Reading an antibody interface on a bacterial nucleotidyl transferase domain

The target is a polymerase nucleotidyl transferase domain-containing protein from Campylobacterota, possibly just one domain of it.

Target sequence: MTKEFIINYLSEHKDEFSQKFGITKLGLFGSYVRDEAKNSSDVDILIELENNLTNIHEKKLEFKKTLEDFFHLNVDIAREKYLKPLSKQEILKEVEFV

The binder is an antibody Fv, with a heavy chain (HC) and a light chain (LC).

Starting design: VH: QVQLVQSGAEVKKPGSSVKVSCKASGGTFSNPYDSWVRQAPGQGLEWMGGILITLGMTNYAQKFQGRVTITADESTSTAYMELSSLRSEDTAVYYCARQRRYDSPRSNRPALFLAIWGQGTTVTVSS VL: QSALTQPASVSASPGQSITISCTGTSSDVGDLDDVSWYQQHPGKAPKLLIFDVSERASGVSHRFSGSKSGNTASLTISGLQAEDEADYYCASVAPPSRWVFGTGTKVTVL

A model of the two together, with the target as the first chain:
Amino acid sequence: MTKEFIINYLSEHKDEFSQKFGITKLGLFGSYVRDEAKNSSDVDILIELENNLTNIHEKKLEFKKTLEDFFHLNVDIAREKYLKPLSKQEILKEVEFV
Amino acid sequence: QVQLVQSGAEVKKPGSSVKVSCKASGGTFSNPYDSWVRQAPGQGLEWMGGILITLGMTNYAQKFQGRVTITADESTSTAYMELSSLRSEDTAVYYCARQRRYDSPRSNRPALFLAIWGQGTTVTVSS
Amino acid sequence: QSALTQPASVSASPGQSITISCTGTSSDVGDLDDVSWYQQHPGKAPKLLIFDVSERASGVSHRFSGSKSGNTASLTISGLQAEDEADYYCASVAPPSRWVFGTGTKVTVL
Repeated sequence: MTKEFIINYLSEHKDEFSQKFGITKLGLFGSYVRDEAKNSSDVDILIELENNLTNIHEKKLEFKKTLEDFFHLNVDIAREKYLKPLSKQEILKEVEFV
Repeated sequence: QVQLVQSGAEVKKPGSSVKVSCKASGGTFSNPYDSWVRQAPGQGLEWMGGILITLGMTNYAQKFQGRVTITADESTSTAYMELSSLRSEDTAVYYCARQRRYDSPRSNRPALFLAIWGQGTTVTVSS
Repeated sequence: QSALTQPASVSASPGQSITISCTGTSSDVGDLDDVSWYQQHPGKAPKLLIFDVSERASGVSHRFSGSKSGNTASLTISGLQAEDEADYYCASVAPPSRWVFGTGTKVTVL
């Protein structure tokens, strides 16, 4: 599992993610982006959602499970809107948006 | 309970293609993933590829890359596997199987397994 | 070239117990923390027996049990019966979404 494999799949299916989950911005961060990933490393995904999206918790959970079932790795979903300022600064320095 | 029903047996000539269907019935699926697995006479199980049906996300075994195409029609709950440039060694029974997840208390990632299998489709490639 | 190695055949008399090993042969298979087991009778589709190493699928007899130690998973059939004569396969998922099947074990009931 490589950064480029993950980025290519996310980029290839971005429109489907937008339609099904309301995702407007999608990026990879964490150990895969830093080339520090181990065989069991989590996949860290940063998202933005469309305004006034309904059933946000359900959609976020469904998106997480969808990626986990495909990658067979734990997937952590972070929303840029709710990041604390120091974490947001660190994540935005490394994130690769698709 | 959910059932997977596959299309009927096929006899094909070398160089042609085959497209096998797999229709799900009897339930609602969130996030369905279907794998295709084949078995030549007297041989073991060989994974060919799979599709996450709601998004069309596919992964193919390297051996079949370029010859296999897996597609799905979510509106009819049907997945398709097409194998091109057929050879005699492609003579096999072709299965579809539906993946399920279990949220294991021992791990933060899901345990995946092939819960439901179609009845199989015999494909015979002969001159 | 990931593979899961199983013994080619195992045989025992009715009432005995047998154990089928499934050993990972590459780093791509990992530590087999997700192994599942399948039974296949001649001319039939495979049937799920065990998932997540040791969880029995619905309707599967308690005579079937699964375990693992290191890179070796095991399926145990206790109280062997004639209908247990079949082929048995282990399987695991290598990321991403790549299913790896074991080489298969033919069980013969003597």

The site is largely helical. It combines an aromatic patch (Phe5, Tyr9, Phe17, Phe21, Phe70, Phe71) with acidic Glu68 and Asp69, followed by a loop carrying His72, Leu73 and Asn74. Binder residues are marked HC or LC and numbered sequentially along each chain; unmarked residues are the target's. Each mutant is compared with the parent, the best design so far. All structures and outcomes here are computed, and none is measured in a lab.

Mutant 1. What happens with HC R109E in CDR-H3 and LC P96K in CDR-L3? Prediction: the pair is strongly deleterious, and no reliable complex emerges. In the parent, HC Arg109 lies against His72 and Leu73 and hydrogen bonds to the His72 backbone, while LC Pro96 rests on Met1, Phe5 and Phe71. Glutamate cannot donate that bond, and lysine brings charge to a greasy patch, so either could be responsible.

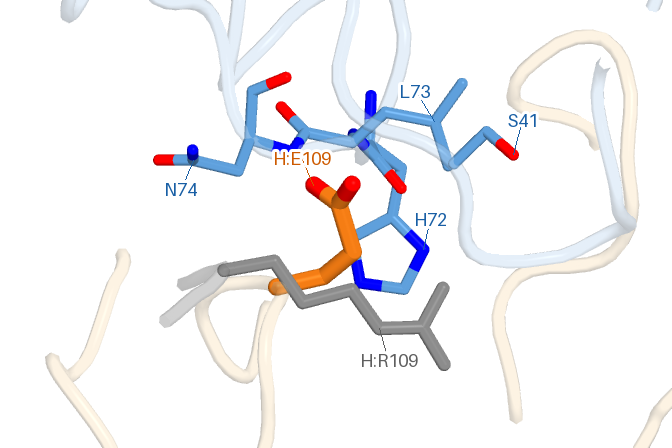
HC R109E laid onto the parent's pose near His72, Leu73 and Asn74, with the old side chain gray, the new one orange and the target blue. Here and below, any dashes link polar atoms that lie close in one sampled model; the discussion ignores those that don't recur across predictions.

Mutant 2. How about HC L55N in CDR-H2 with LC P96E? Prediction: binding is far less likely, and the model finds no convincing pose. HC Leu55 normally nestles among Glu16, Phe17, Lys20 and Phe21. Both swaps put polar groups where nonpolar ones meet phenylalanines, which probably makes burial costly.

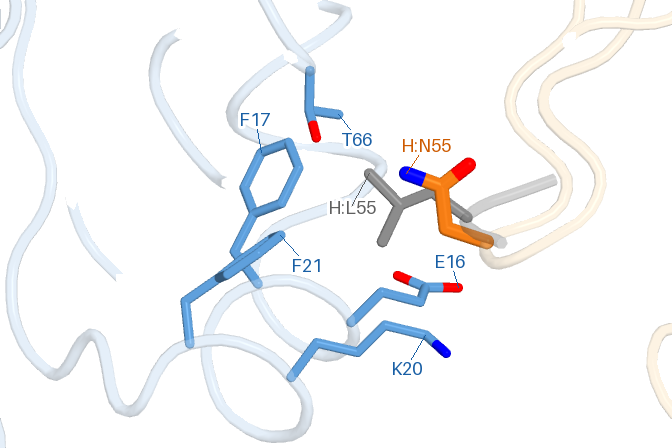
HC L55N overlaid on the parent's pose beside Glu16, Phe17, Lys20 and Phe21.

Mutant 3. What do HC L52Y and HC N59R, both in CDR-H2, do? Prediction: they underperform badly in silico, leaving the pose uncertain. The parent's HC Leu52 touches Thr66, and HC Asn59 touches Phe70. Both replacements are larger, so crowding is a plausible cause.

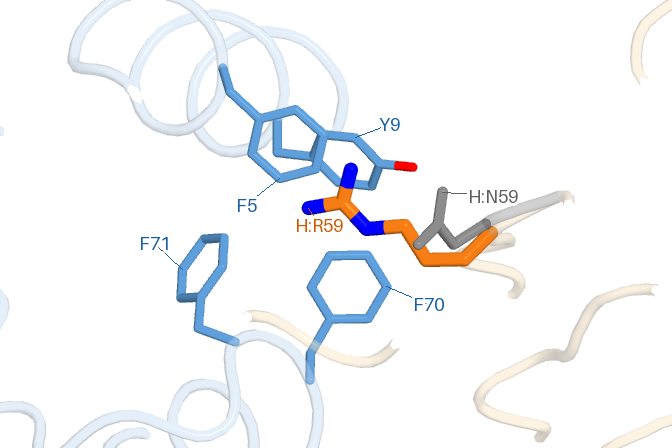
HC N59R placed on the parent's pose near Phe5, Tyr9, Phe70 and Phe71.

Mutant 4. How do two tryptophans fare, HC N31W in CDR-H1 and LC P95W? Prediction: the mutant is inferior by the score. HC Trp31 reaches Lys20, Phe21 and Glu62 but gives up the asparagine's hydrogen bond to Thr66. LC Trp95 keeps the proline's contact with Leu73 and adds Met1. Elsewhere, HC Arg109 and LC Val93 lose interactions with His72, and LC Pro96 leaves Phe71, suggesting that the bulk unsettles its neighbours.

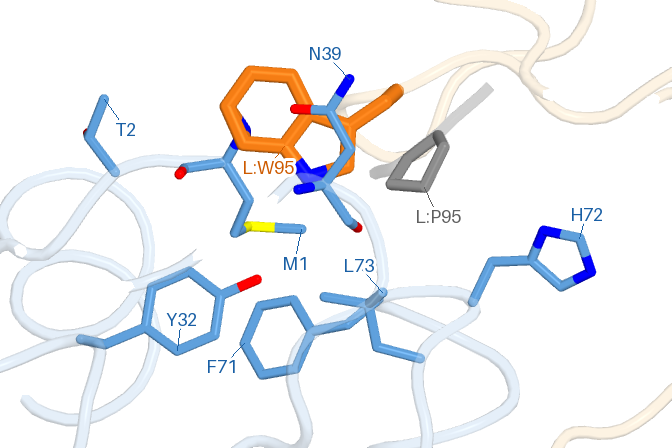
LC P95W with Met1, Phe71, His72 and Leu73.

Mutant 5. What follows from HC N59S plus LC D34T in CDR-L1? Prediction: the effect is neutral, and the parent stays. Serine touches Phe70 just as asparagine does. LC Thr34 loses the aspartate's contact with His72, but CDR-L3 residues close in on that histidine, while HC Asn108 lets go of Asp42 and Asn74. Gains and losses seem to cancel.

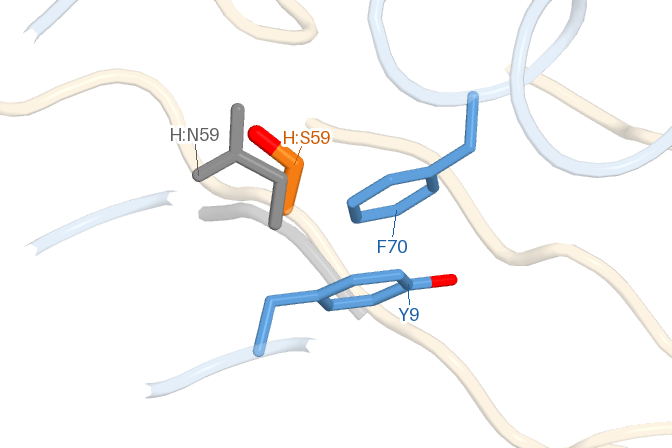
HC N59S beside Tyr9 and Phe70.

Mutant 6. What is the effect of HC L55F with HC N108K in CDR-H3? Prediction: the swaps are expected to enhance affinity, and this mutant becomes the parent. HC Phe55 keeps the leucine's packing and backbone hydrogen bond to His13, and extends to Thr66. HC Lys108 turns a hydrogen bond with Asp42 into a salt bridge while staying against Asn74. A ring among rings and a base beside an acid both make chemical sense, though their shares cannot be separated.

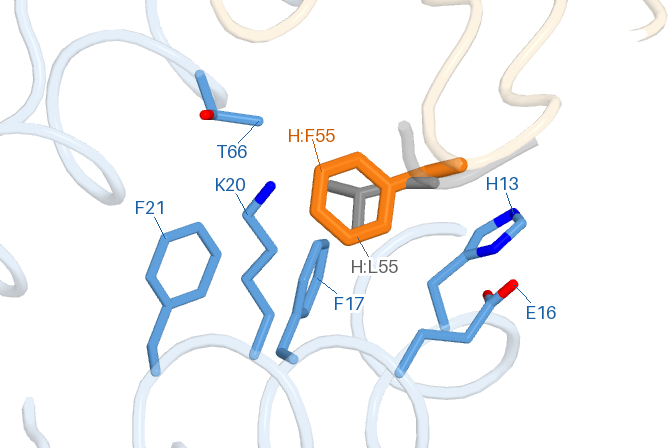
HC L55F among His13, Glu16, Phe17, Lys20, Phe21 and Thr66.

Mutant 7. Where do HC M57F in CDR-H2 and HC R101D in CDR-H3 lead? Prediction: the mutant is far inferior by the score, with no dependable pose. The parent's flexible HC Met57 fits among Tyr9, His13, Phe17 and Phe70, and HC Arg101 forms salt bridges with Glu68 and Asp69. Aspartate would face like charges, and a rigid ring may fit poorly where methionine bends.

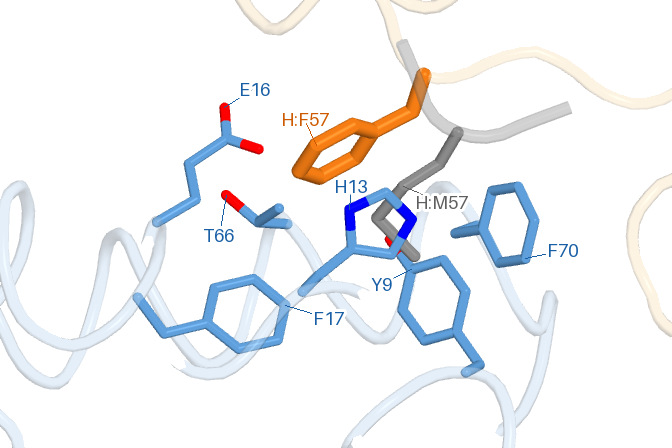
HC M57F with Tyr9, His13, Phe17 and Phe70.

Mutant 8. What about two isoleucines, HC Y33I in CDR-H1 and LC V93I in CDR-L3? Prediction: the pair is beneficial and is carried forward. HC Ile33 retains the tyrosine's contact with Phe70 and adds Asp69, while LC Ile93 sits on His72 as valine does. HC Arg101 also settles against Asp69, and HC Pro110 regains a backbone hydrogen bond to His72. The branched side chains may let the neighbouring loop seat more closely.

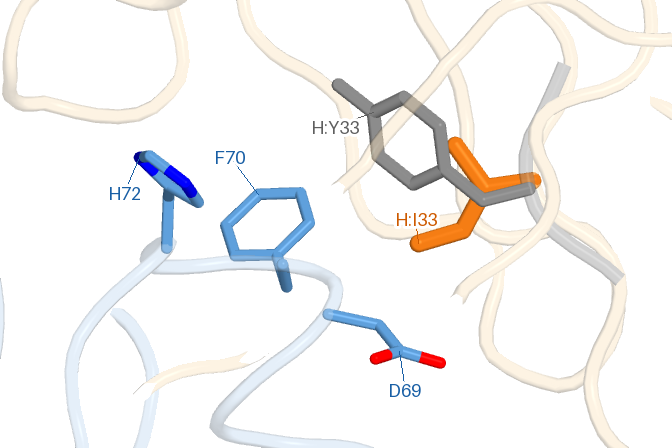
HC Y33I near Asp69, Phe70 and His72.

Mutant 9. How does the design respond to HC R109Y and LC S97T? Prediction: it is much less likely to bind, by the model. Tyrosine covers His72, Leu73 and Asn74 just as arginine does, but without the charge. LC Thr97 leans on Phe70 and Phe71 and lacks the serine's hydrogen bond to the Phe70 backbone. Either loss may matter, though the contacts hardly explain so large a drop.

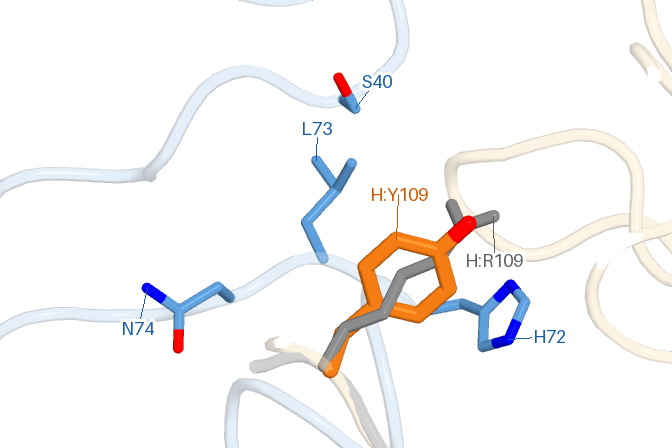
HC R109Y alongside His72, Leu73 and Asn74.

Mutant 10. What comes of HC T58A in CDR-H2 and HC L112P in CDR-H3? Prediction: they are strongly deleterious, and the pose becomes unreliable. In the parent, HC Thr58 bonds to Tyr9 through its backbone, which alanine could also do, and HC Leu112 lies over Asp69 and His72. Proline shortens the side chain and constrains the loop, making it the likelier, though unproven, cause.

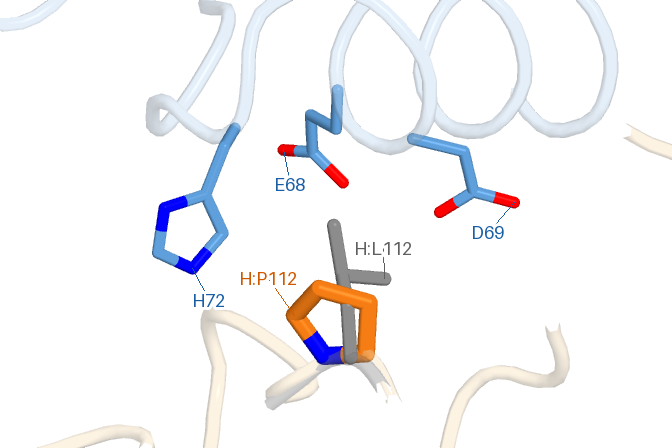
HC L112P set on the parent's pose near Glu68, Asp69 and His72.

Mutant 11. How do the aromatic swaps HC M57W and HC N59Y perform? Prediction: they fall far below the parent in silico, without a credible complex. HC Met57 already occupies the space among Tyr9, His13, Phe17 and Phe70, and HC Asn59 only grazes Phe5, Tyr9 and Phe70. Together with mutants 3 and 7, this hints that there is little spare room here.

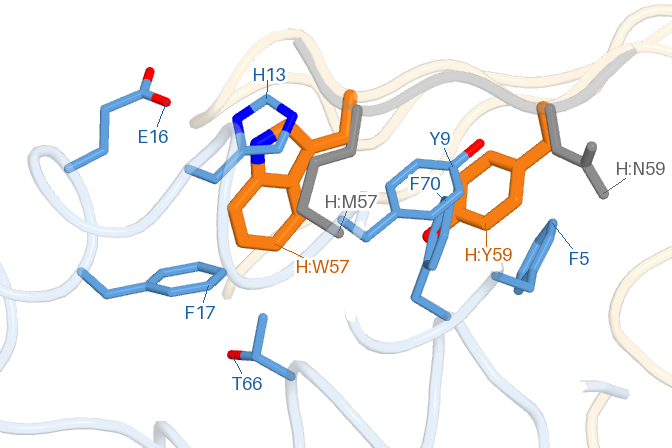
HC M57W and HC N59Y superimposed on the parent's pose by Phe5, Tyr9, His13, Phe17 and Phe70.

Mutant 12. What results from HC F55E with LC S27T in CDR-L1? Prediction: affinity is expected to fall sharply. HC Glu55 keeps the backbone bond to His13 and forms a salt bridge with Lys20, but all the ring's packing disappears, and HC Ile33 and HC Leu52 slip off Phe70. LC Thr27 turns a faint touch on Asn39 into a backbone hydrogen bond. The new polar links apparently cannot pay for the lost hydrophobic contact.

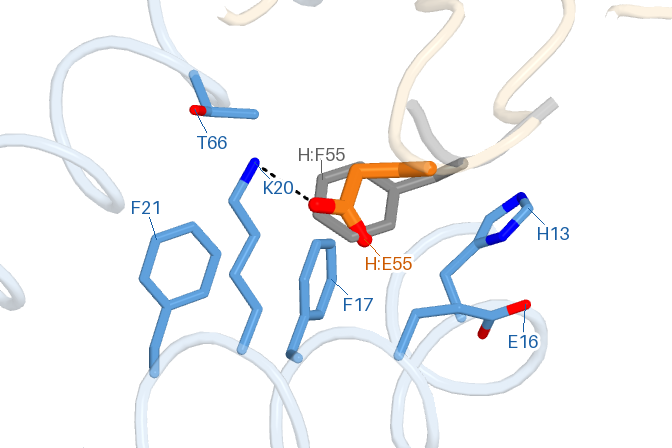
HC F55E with His13, Phe17, Lys20 and Phe21.

Mutant 13. What do HC L112Y and LC P95Q bring? Prediction: the mutant underperforms in silico. HC Tyr112 keeps the leucine's packing and adds hydrogen bonds to Glu68 and Asp69, while LC Gln95 rests on Asn39, which proline only brushes. However, HC Arg101 loses its bond to the Lys65 backbone and its packing on Asp69, and HC Lys108 loses its salt bridge to Asp42. New bonds seem to come at the expense of existing ones.

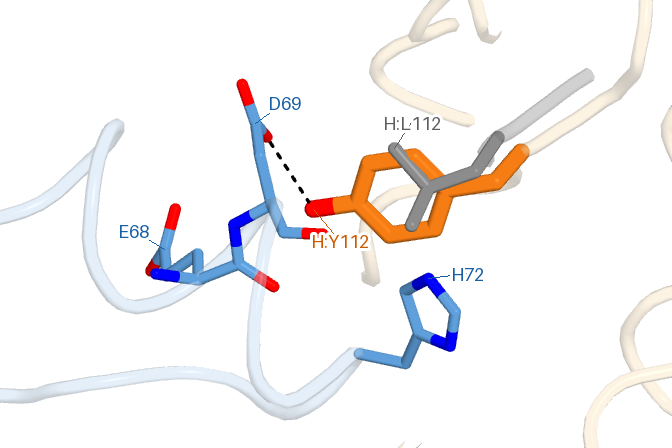
HC L112Y beside Glu68, Asp69 and His72.

Mutant 14. What happens when HC Q99H and HC P110R in CDR-H3 join LC S27D? Prediction: the trio is markedly deleterious. HC His99 drops the glutamine's hydrogen bond to the Asp69 backbone. HC Arg110 gains a salt bridge to Asp69 but forfeits the proline's packing on Glu68 and backbone bond to His72. LC Asp27 bonds to Asn39 through its backbone, yet HC Asn31 loses its bonds to Glu62 and Thr66. Such scattered changes suggest a shift in how the loops sit.

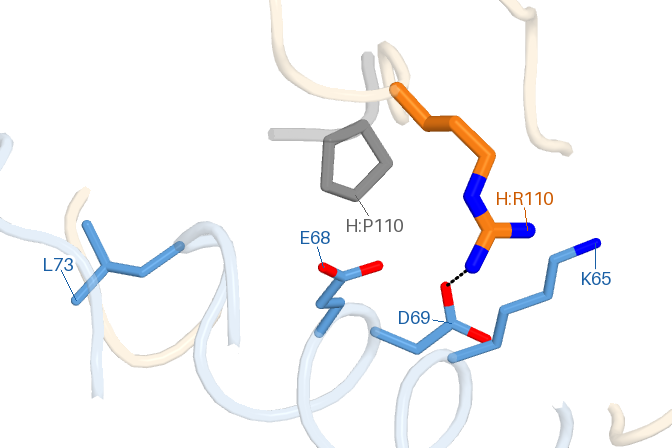
HC P110R near Lys65, Glu68, Asp69 and Leu73.

Mutant 15. And HC F55S combined with HC L112Y? Prediction: binding is far less likely, and the model cannot place the antibody with confidence. Serine is too small and polar to replace the ring against Phe17 and Phe21, and tyrosine again supplants the leucine over Asp69 and His72. The drop exceeds that of mutant 13, which points toward HC position 55, although the accompanying swaps differ.

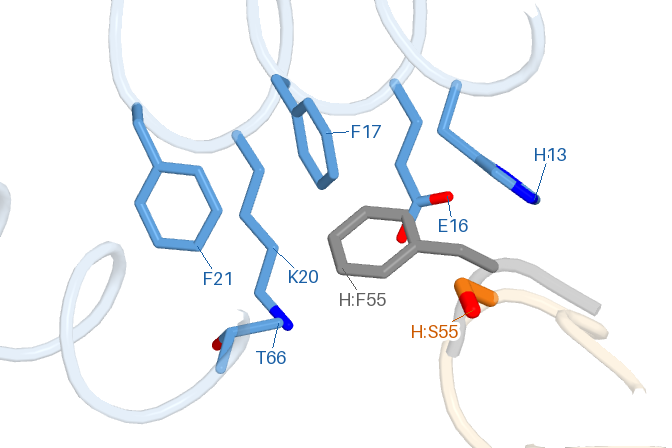
HC F55S laid over the parent's pose near Glu16, Phe17, Lys20 and Phe21.

Mutant 16. What if HC F55L and HC K108N restore the starting residues? Prediction: the result is far inferior by the score. Leucine still touches Glu16, Phe17 and Lys20 but misses Phe21, Thr66 and the backbone bond to His13. Asparagine offers Asp42 a hydrogen bond in place of a salt bridge. This supports mutant 6, again only as a pair.

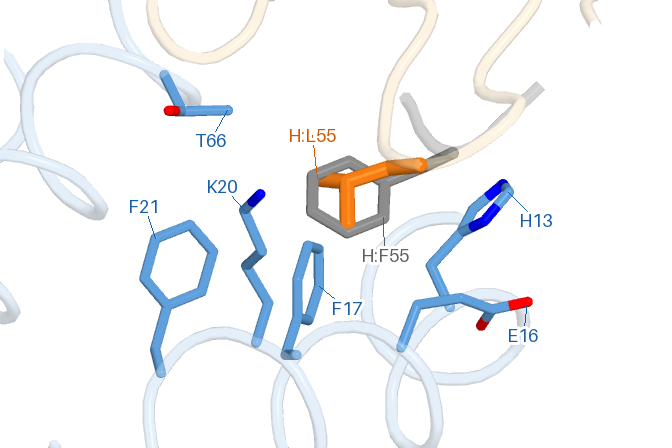
HC F55L with His13, Phe17, Lys20, Phe21 and Thr66.

Mutant 17. What is the effect of HC R100L and HC R106H in CDR-H3 with LC A94G in CDR-L3? Prediction: the mutant outperforms the parent in silico and replaces it. None of these positions holds a lasting contact with the target, before or after. HC Arg109 does recover its hydrogen bond to the His72 backbone, so an indirect effect on loop shape is possible, but the contacts leave the cause open.

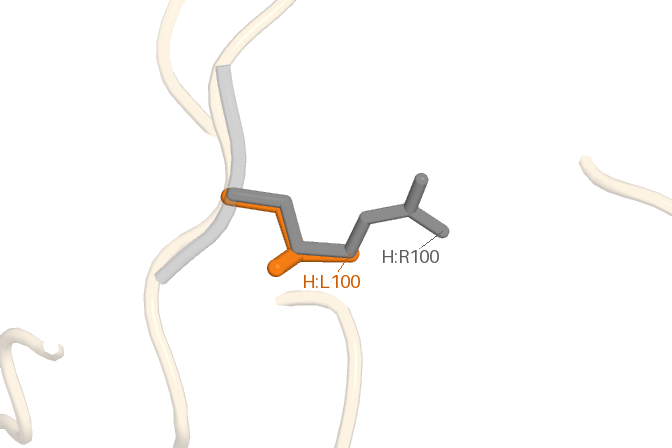
HC R100L, with no target residue near enough to draw.

Mutant 18. How do HC G56S in CDR-H2 and HC R101M fare? Prediction: they are expected to reduce affinity, so the parent stands. Serine, like glycine, only skims His13. Methionine lies along Lys65, Glu68 and Asp69 but cannot make the arginine's salt bridges or its bond to the Lys65 backbone. A new salt bridge from HC Asp103 to Lys65 seems insufficient to compensate.

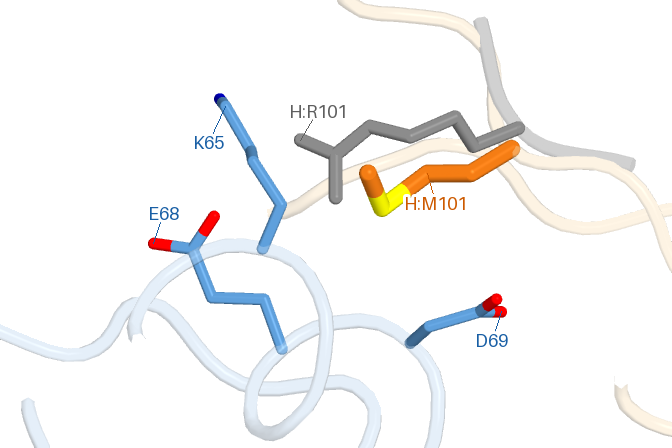
HC R101M beside Lys65, Glu68 and Asp69.

The best design overall is mutant 17, which carries HC Y33I, L55F, R100L, R106H and N108K, with LC V93I and A94G. It is predicted to be far superior to the start, and its interface is modelled with confidence.

Final design: VH: QVQLVQSGAEVKKPGSSVKVSCKASGGTFSNPIDSWVRQAPGQGLEWMGGILITFGMTNYAQKFQGRVTITADESTSTAYMELSSLRSEDTAVYYCARQLRYDSPHSKRPALFLAIWGQGTTVTVSS VL: QSALTQPASVSASPGQSITISCTGTSSDVGDLDDVSWYQQHPGKAPKLLIFDVSERASGVSHRFSGSKSGNTASLTISGLQAEDEADYYCASIGPPSRWVFGTGTKVTVL

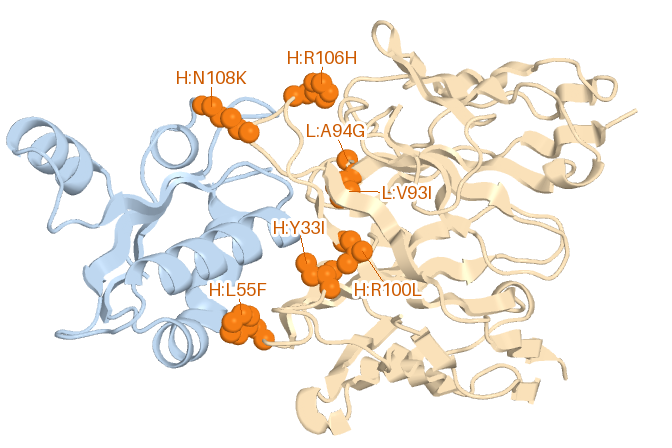
The final complex, with the target pale blue, the binder pale orange and side chains that differ from the start as orange spheres.

What does this target want from a binder? Since every mutant combines swaps, preferences at single positions are inferences. On the aromatic patch, the predictions favor well-fitted hydrophobic side chains: phenylalanine at HC 55 against Phe17 and Phe21, flexible methionine at HC 57, isoleucine at HC 33 and leucine at HC 52 by Phe70, and proline at LC 96 on Phe5. Opposite the acids, they favor positive charge, with HC Arg101 at Glu68 and Asp69 and HC Lys108 at Asp42. Around His72 they favor HC Arg109, HC Pro110, HC Leu112 and LC Ile93, while HC Asn31, HC Gln99 and LC Ser97 supply hydrogen bonds nearby.

The predictions argue against polar residues at HC 55, charge at LC 96, bulky residues at HC 52, 57 and 59, and removing the arginines at HC 101 and 109. They also discourage adding a hydrogen bond or salt bridge when it costs existing packing or pulls neighbouring residues off the target.